# Minibinder design against a Streptomyces lipoprotein

Target, a Streptomyces lipoprotein or one of its domains: MRRSGALALGWVAVLVTVTACNQSEPPHASRHSPSTTQTQVGENKPSSPSRFSHLHTRVEVVENKSSYGSHYPPADAEVVELDDGGRVAMYYEQGRGLVEQHYSAQARAWSKPQLLYMTRTDPCASITLKNFGGTVAVIANFARYCTDGEPPSESIAAVGVDNLEKWYTHLIKGFDGWRSVKASSDAKKLTFTFPYSQGLTSSAGVTLLRWSQAEGFSDLEDIPR

Starting binder: MLTPEQEKEMKEIKKKLFEEGDPELFMKVIEEFAGDEEFAEEMLEVLIDFIKNGTAPAYKISRQIKRLERKLRKNPEIIKKLLQ

This is the structural model for those sequences.
Amino acid sequence: MRRSGALALGWVAVLVTVTACNQSEPPHASRHSPSTTQTQVGENKPSSPSRFSHLHTRVEVVENKSSYGSHYPPADAEVVELDDGGRVAMYYEQGRGLVEQHYSAQARAWSKPQLLYMTRTDPCASITLKNFGGTVAVIANFARYCTDGEPPSESIAAVGVDNLEKWYTHLIKGFDGWRSVKASSDAKKLTFTFPYSQGLTSSAGVTLLRWSQAEGFSDLEDIPR
Amino acid sequence: MLTPEQEKEMKEIKKKLFEEGDPELFMKVIEEFAGDEEFAEEMLEVLIDFIKNGTAPAYKISRQIKRLERKLRKNPEIIKKLLQ
């Protein structure tokens, strides 16, 4: 007599009771990036609360001085060239997560690896890197099951600035992943885009995530068809 | 491969869930696919959003429509069961 009936009652009753104590209540200040090997420069600015009480987003800002040396990235890293002859390498380190390194043409050396996002789930699509005049944009997605066309569990948008010593990251869970990113002409504003259309005439449109150098990541915007 | 009747019933299920927010159908879907905990939990989150706000975030609706459609195409016999 237990099982599905108890499951349904447990979920509904617990969720209703726990809604006031949802995980969005825990203080975000105690949640520091585990990849930080230095003092965080600014406060983490969490996404503004949505009217949807269980939207699972997180924003982080990590600022580190580059430490150059014999820090060769793996051969299969995703790499983008910078205008000054530098490079940015991005890769998944098994069991740790999303790692960044950058090559300085001046130092002729790679920076020490930095963990941008801790996860044990595997990337389901290639990591995408784009260079916009020294501002580097990242799209990365992770899931337990990369087979059978299952969407990701965790989606990352990231922006590297200030000679790649400052990184903004935006995590959203239960999201199908950003499809593209575009930059303003001065590369001080970026827009990540997720187009949607599925089964219903009124369900088409686009979800946007904006980043600016002045304000970091914004709240998600929804623009119906 | 769905029959024309099953395609019509699929559309009806999606409309009842994601346009109307029918709580009974949500609970049937959650119960039917409880073995996929992530899917079931996220379906419940969408239901709660419908109860509180009359709708859910568009990206979550799009996500759950795709996942549900895939599950029902894999096991078409469930389509009729859900509408009973």
């Amino acid at each position: 007599m237990r099982r599905s009936g108890a499951l349904a009652l447990g979920w509904v009753a617990v969720l209703v009771t726990v809604t006031a104590c949802n995980q969005s209540e825990p203080p975000h200040a105690s949640r520091h990036s585990p990849s930080t090997t230095q003092t965080q420069v600014g406060e983490n600015k969490p996404s503004s609360p949505s009217r949807f009480s269980h939207l699972h987003t997180r924003v982080e800002v990590v600022e580190n001085k580059s430490s150059y040396g014999s820090h060769y990235p793996p051969a299969d890293a995703e790499v983008v060239e910078l205008d000054d002859g530098g490079r940015v390498a991005m890769y998944y380190e098994q069991g740790r997560g999303l790692v960044e390194q950058h090559y300085s043409a001046q130092a002729r050396a790679w920076s020490k690896p930095q963990l941008l996002y801790m996860t044990r789930t595997d990337p389901c699509a290639s990591i995408t890197l784009k260079n916009f005049g020294g501002t580097v944009a990242v799209i990365a997605n992770f899931a337990r099951y990369c087979t059978d066309g299952e969407p990701p569990s965790e989606s990352i948008a990231a922006v590297g600035v200030d000679n790649l010593e400052k990184w903004y990251t935006h995590l959203i869970k239960g999201f199908d992943g950003w499809r593209s990113v575009k930059a303003s002409s001065d590369a001080k504003k970026l827009t990540f885009t997720f187009p949607y259309s599925q089964g219903l005439t009124s369900s088409a449109g686009v979800t946007l995530l904006r980043w600016s150098q002045a304000e970091g990541f914004s709240d998600l915007e929804d623009i119906p068809r | 491969m769905l029959t024309p009747e099953q395609e019509k019933e699929m559309k009806e299920i999606k409309k009842k869930l994601f346009e109307e927010g029918d709580p009974e159908l949500f609970m049937k879907v959650i119960e039917e696919f409880a073995g996929d905990e992530e899917f079931a939990e996220e379906m419940l989150e969408v239901l709660i959003d419908f109860i509180k706000n009359g709708t859910a975030p568009a990206y979550k609706i799009s996500r759950q429509i795709k996942r549900l459609e895939r599950k029902l195409r894999k096991n078409p016999e469930i389509i009729k069961k859900l509408l009973q």

All structures and binding effects described here are computed rather than measured.

Variant 1. Leu44Met and Asp49Asn in binder helix 3, with Ile65Leu in helix 4, are predicted to be harmless but bring no gain. Met44 loses the leucine's hydrophobic contacts with target Trp11 and Leu15, Asn49 only grazes target Phe52, and Leu65 still rests against target Gln198. The starting design remains the parent sequence.

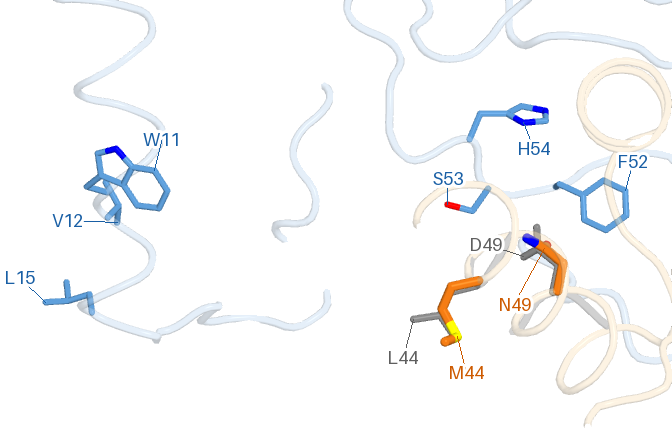
Leu44Met and Asp49Asn near target Trp11, Leu15 and Phe52, with old side chains gray, new ones orange and target residues blue. Throughout, dashed lines are the polar contacts of just the one model drawn; the text follows the consensus of the predictions, so the two can differ.

Variant 2. Glu41Gln (helix 3), Arg63Tyr and Lys66Arg (helix 4) give a poorer predicted binder and are dropped. Residue 41 moves from target Trp11 to Leu7. Tyr63 occupies much the same site as the arginine but cannot form its salt bridge to target Asp176. That loss may matter, although Arg66 keeps its own bridge to Asp176.

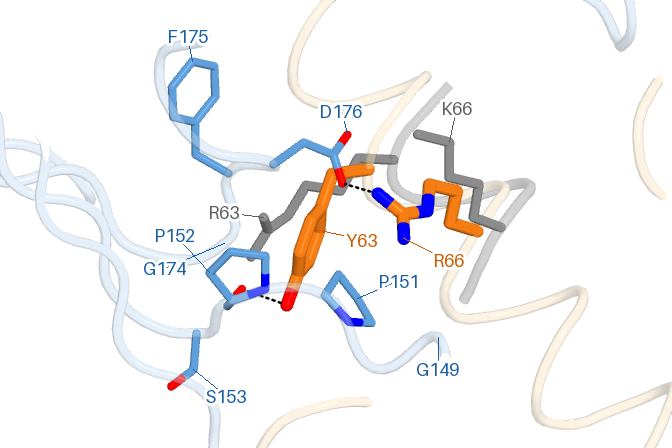
Arg63Tyr and Lys66Arg beside target Pro151, Phe175 and Asp176.

Variant 3. With Glu38Asp, Glu41Arg and Glu42Gln in helix 3, the design is predicted to bind worse, so the parent sequence stays. Asp38, perhaps too short, loses the hydrogen bond to target Ser153, and Arg41 leaves target Trp11. Residue 42 remains marginal to the interface.

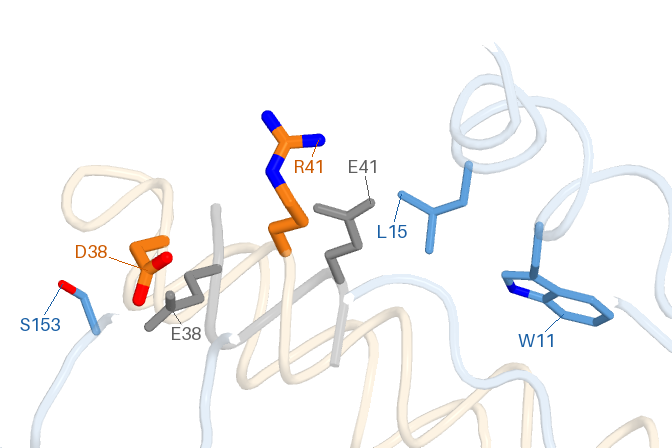
Glu41Arg and Glu38Asp with target Trp11, Leu15 and Ser153.

Variant 4. Arg70Asn, in helix 4, is predicted to be harmful and is not kept. The arginine lies against target Gly149 and forms a salt bridge with Glu150, while asparagine makes no lasting contact. This single edit suggests that the acidic target loop favors a long, positive side chain.

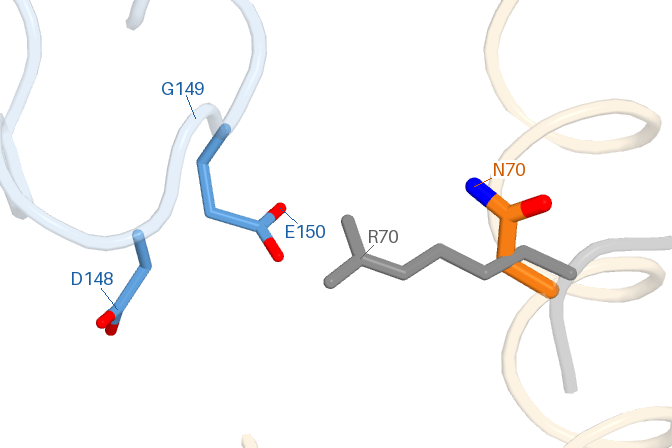
Arg70Asn beside target Asp148, Gly149 and Glu150.

Variant 5. Lys15Phe (helix 1), Lys52Asn (helix 3) and Lys66Gln (helix 4) are together predicted to stabilize the complex, and this becomes the parent sequence. As the binder repositions, Phe15 brushes target Leu200, residue 52 loses a faint contact with target Ser53, and residue 66 gives up its salt bridge to target Asp176. These contacts do not explain the gain, and no single edit can be credited.

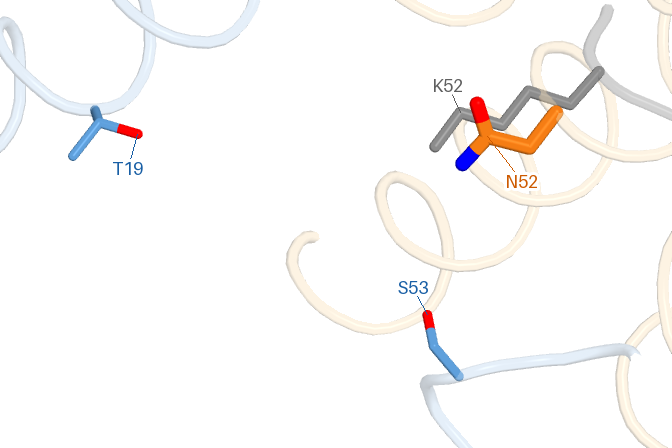
Lys52Asn with target Thr19 and Ser53.

Variant 6. Leu47Glu (helix 3), Ala58Asp and Arg63Ile (helix 4) are predicted to be very damaging and are discarded. No reliable complex emerges. In the parent sequence, Ala58 sits against target Tyr196, where a carboxylate may fit poorly. Isoleucine also cannot supply Arg63's salt bridge to target Asp176 or its hydrogen bond to the Pro152 backbone.

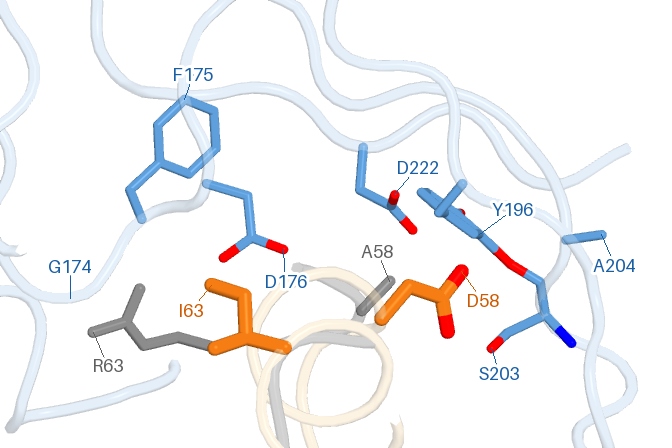
Arg63Ile and Ala58Asp laid onto the earlier pose, near target Asp176 and Tyr196.

Variant 7. Glu38Phe and Ile51Lys in helix 3, with Thr55Leu in the following loop, make a poorer predicted binder that is set aside. Phe38 trades the hydrogen bond to target Ser153 for contact with Arg144 and Tyr145. Residue 55 leaves target Phe52, and residue 51 stays out of contact. Binder Glu45 and Arg70 also lose their polar links to target His56 and Glu150, which may contribute.

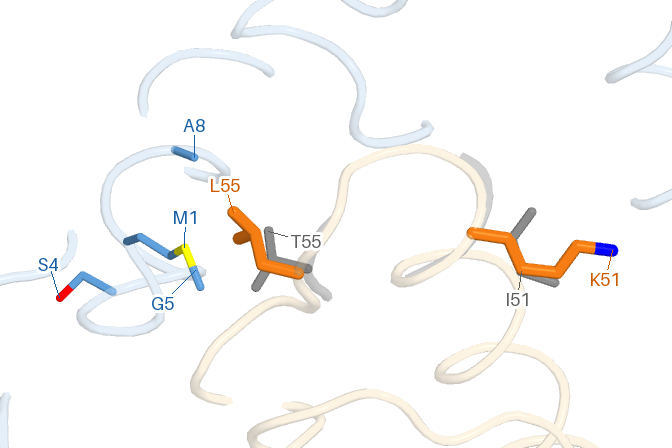
Thr55Leu and Ile51Lys near target Met1, Ser4 and Ala8, with the old binder laid onto the new pose.

Variant 8. Lys11Leu (helix 1), Ile48Ala (helix 3) and Arg63Lys (helix 4) are predicted to destabilize the complex severely and are not adopted. The binder cannot be placed with confidence. Lys11 and Ile48 only skim target Leu200 and His54 in the parent sequence. Lys63 keeps the positive charge but may not reach target Asp176 and the nearby backbone together, as arginine's broad guanidinium group can.

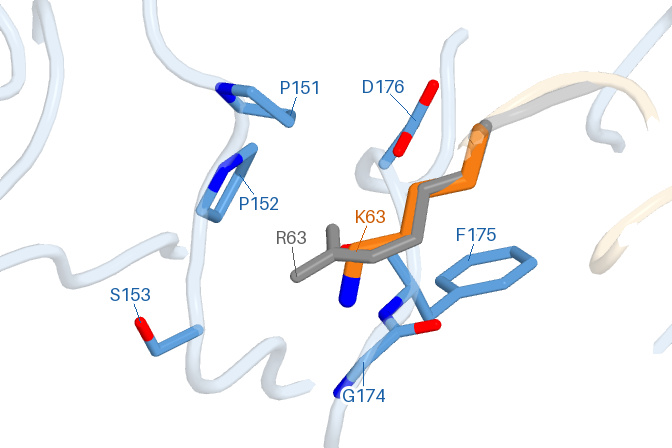
Arg63Lys laid onto the earlier pose, beside target Pro152, Gly174 and Asp176.

Variant 9. Leu47Thr, in helix 3, is predicted to be advantageous and is carried into the parent sequence. Neither side chain holds a contact with the target, but the binder settles differently and its Ile51 now meets target Trp11. The benefit is probably indirect, perhaps because the smaller residue lets the helices adjust.

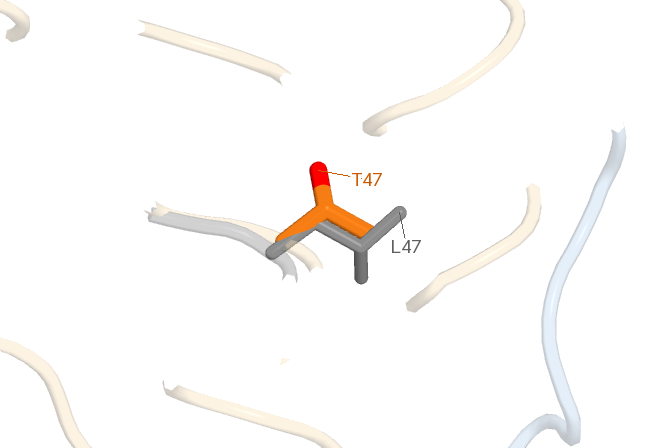
Leu47Thr with the old binder laid onto the new pose and no target residue close enough to draw.

Variant 10. After Ile30Leu (helix 2), Glu42Arg and Leu44Ser (helix 3), the design is predicted to bind far worse, and the edits are dropped. Its position on the target is uncertain. The parent's contacts explain little, since Ile30 and Leu44 make none and Glu42 only grazes target Gly174. Disturbed packing within the binder is one possibility.

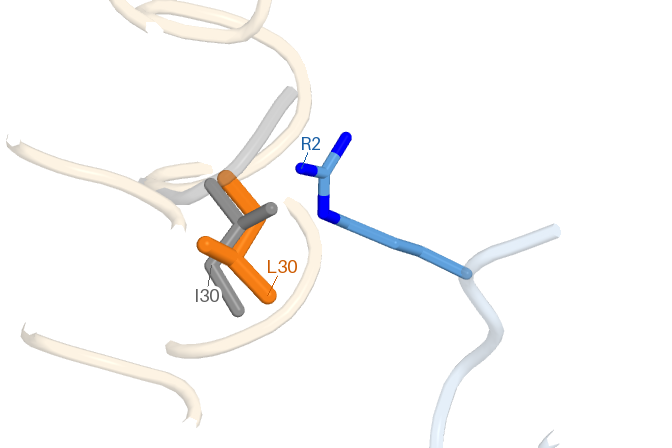
Ile30Leu laid onto the earlier pose, near target Arg2.

Variant 11. Glu20Ala (helix 1), Tyr59Phe and Arg67Ala (helix 4) are predicted to be very harmful, yielding no dependable complex, so the parent sequence stands. Tyr59 nestles among target Leu55, Ile172, Phe175 and Phe194, Arg67 lies against target Pro151, and Glu20 has no steady partner. Losing either the tyrosine hydroxyl or the long arginine side chain could matter.

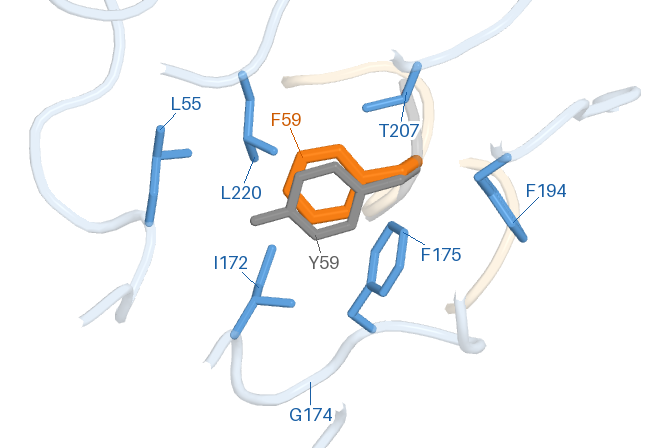
Tyr59Phe laid onto the earlier pose, among target Leu55, Ile172, Phe175 and Phe194.

Variant 12. Glu19Tyr and Glu20Ala (helix 1), with Glu42Gln (helix 3), give a much poorer predicted binder and are rejected. No binding arrangement is trustworthy. In the parent sequence, Glu19 hydrogen bonds to the side chains and backbone of target Thr201 and Ser202, a network tyrosine is unlikely to reproduce. The other two edits may share the blame.

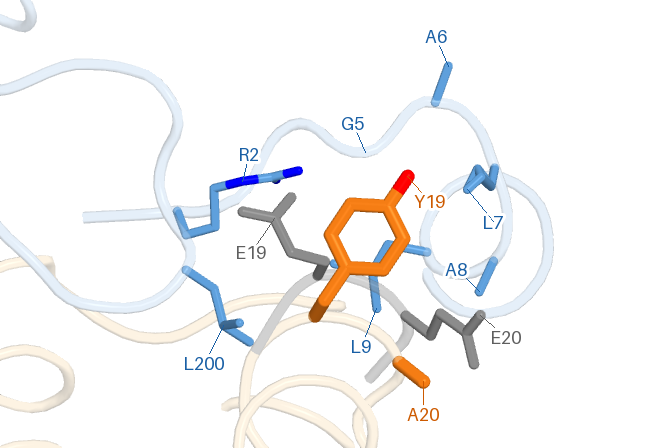
Glu19Tyr and Glu20Ala with target Leu7, Leu9 and Leu200.

Variant 13. Lys14Phe (helix 1), Met27Leu (helix 2) and Ile65His (helix 4) are predicted to destabilize the complex greatly and are left behind. Ile65 fits against target Gln198 and Leu200, whereas the more polar histidine hardly reaches them. Phe14 and Leu27 find no partner. Binder Glu19 and Lys60 also lose hydrogen bonds to target Ser202 and the His54 backbone.

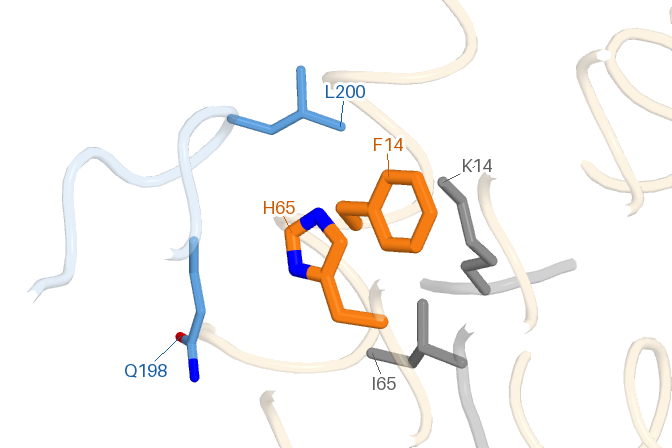
Ile65His and Lys14Phe near target Gln198 and Leu200.

Variant 14. Alone, Glu45Leu in helix 3 is predicted to be highly damaging, and the glutamate is retained. It contacts target His54 and His56 and hydrogen bonds to the latter, while leucine keeps only the His54 contact. This histidine pair appears to favor a polar partner over a hydrophobic one of similar size.

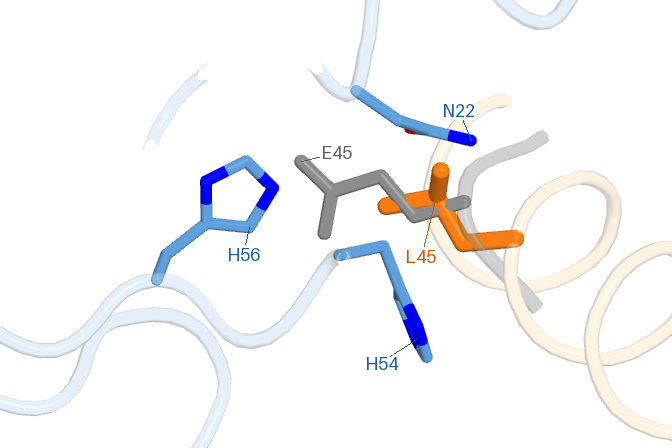
Glu45Leu beside target His54 and His56.

Variant 15. Phe50Pro, in helix 3, is predicted to bind far worse and is discarded. Neither residue touches the target steadily, but proline lacks the backbone amide hydrogen a helix needs and may distort the fold. Consistent with this, binder Glu45 loses its hydrogen bond to target His56, Asp49 leaves target Phe52, and Glu19 releases target Ser202.

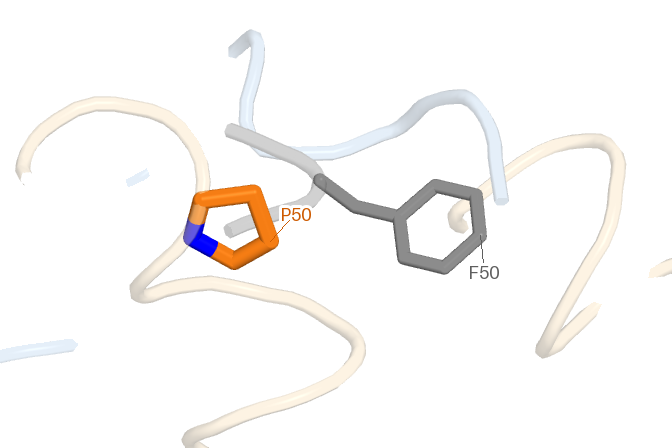
Phe50Pro with the old binder laid onto the new pose and no target residue close enough to draw.

Variant 16. Glu38Leu and Glu45Val (helix 3), with Pro57Leu in the next loop, are predicted to be very harmful and are not kept. The nonpolar replacements lose the hydrogen bonds to target Ser153 and His56. Leu57 keeps target Phe52 but not Leu55, and binder Tyr59 parts from target Phe194. The result agrees with variant 14 without isolating position 45.

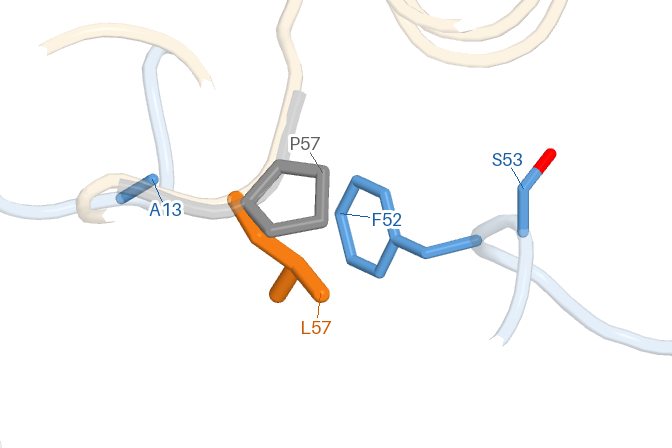
Pro57Leu near target Phe52 and Ser53, with the old binder laid onto the new pose.

Variant 17. Gly54Tyr, in the loop between helices 3 and 4, makes a much poorer predicted binder, leaving the parent sequence unchanged. The binder moves, yet neither residue has a lasting target contact. Glycine may allow a backbone turn that tyrosine strains.

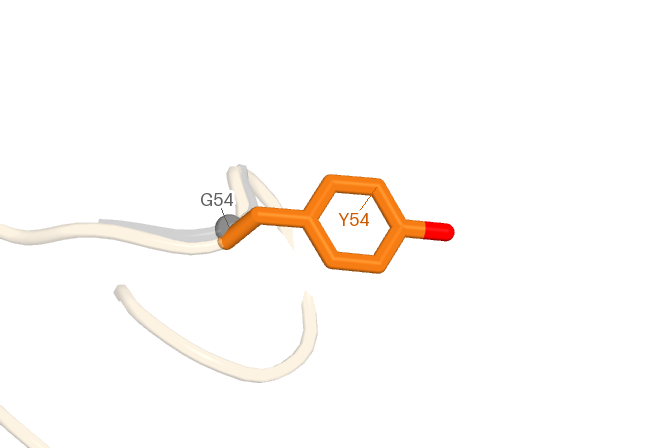
Gly54Tyr with the old binder laid onto the new pose and no target residue close enough to draw.

Variant 18. Gly21Val, in the loop between helices 1 and 2, is predicted to be harmful and is dropped. Position 21 stays clear of the target. As the binder shifts, its Tyr59 gains target Leu220 but its Lys60 loses the hydrogen bond to the target His54 backbone. Branched valine may restrict the turn.

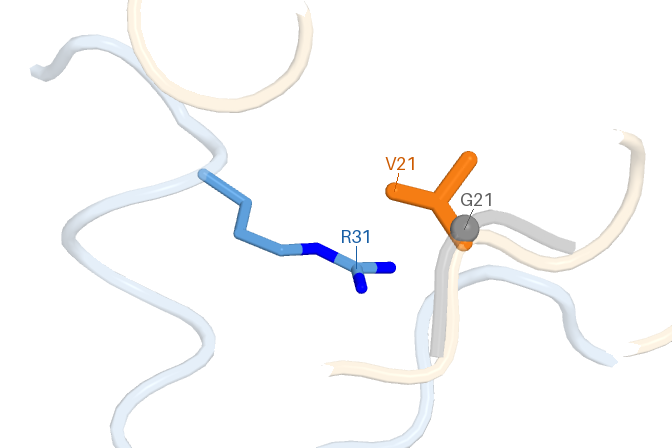
Gly21Val near target Arg31, with the old binder laid onto the new pose.

The best design is variant 9, which carries Lys15Phe, Leu47Thr, Lys52Asn and Lys66Gln. It is predicted to bind better than the starting design, with a confidently modelled interface.

Final binder: MLTPEQEKEMKEIKFKLFEEGDPELFMKVIEEFAGDEEFAEEMLEVTIDFINNGTAPAYKISRQIQRLERKLRKNPEIIKKLLQ

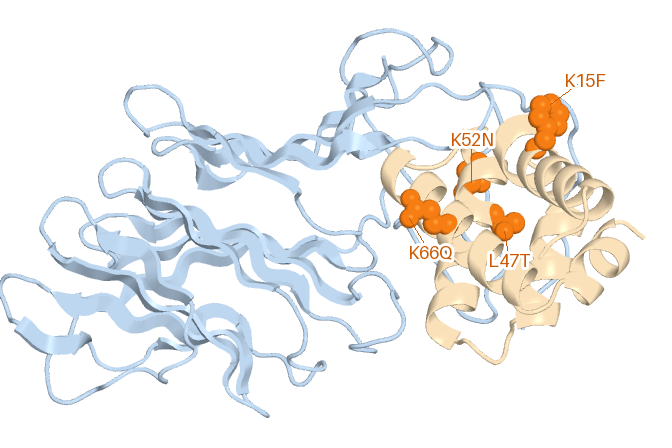
The final complex, with the target pale blue, the binder pale orange and side chains that differ from the start as orange spheres.

Against this target, the predictions favor polar anchors around a hydrophobic patch. Single edits support binder Glu45 at target His54 and His56, and Arg70 at target Glu150. Evidence from combined edits also favors Arg63 at target Asp176, Glu19 at target Thr201 and Ser202, and Glu38 at target Ser153. Binder Tyr59 fills the patch formed by target Leu55, Ile172, Phe175 and Phe194. Around it, the predictions favor Pro57 against target Phe52 and Leu55, small Ala58 against Tyr196, and an aliphatic residue at 65 against Gln198 and Leu200.

Away from the contacts, they favor threonine over leucine at binder position 47 and glycine at 21 and 54. The salt bridge from position 66 appears dispensable. The predictions argue against shortening the polar anchors or making them hydrophobic, putting proline at position 50, and adding bulk at the loop glycines.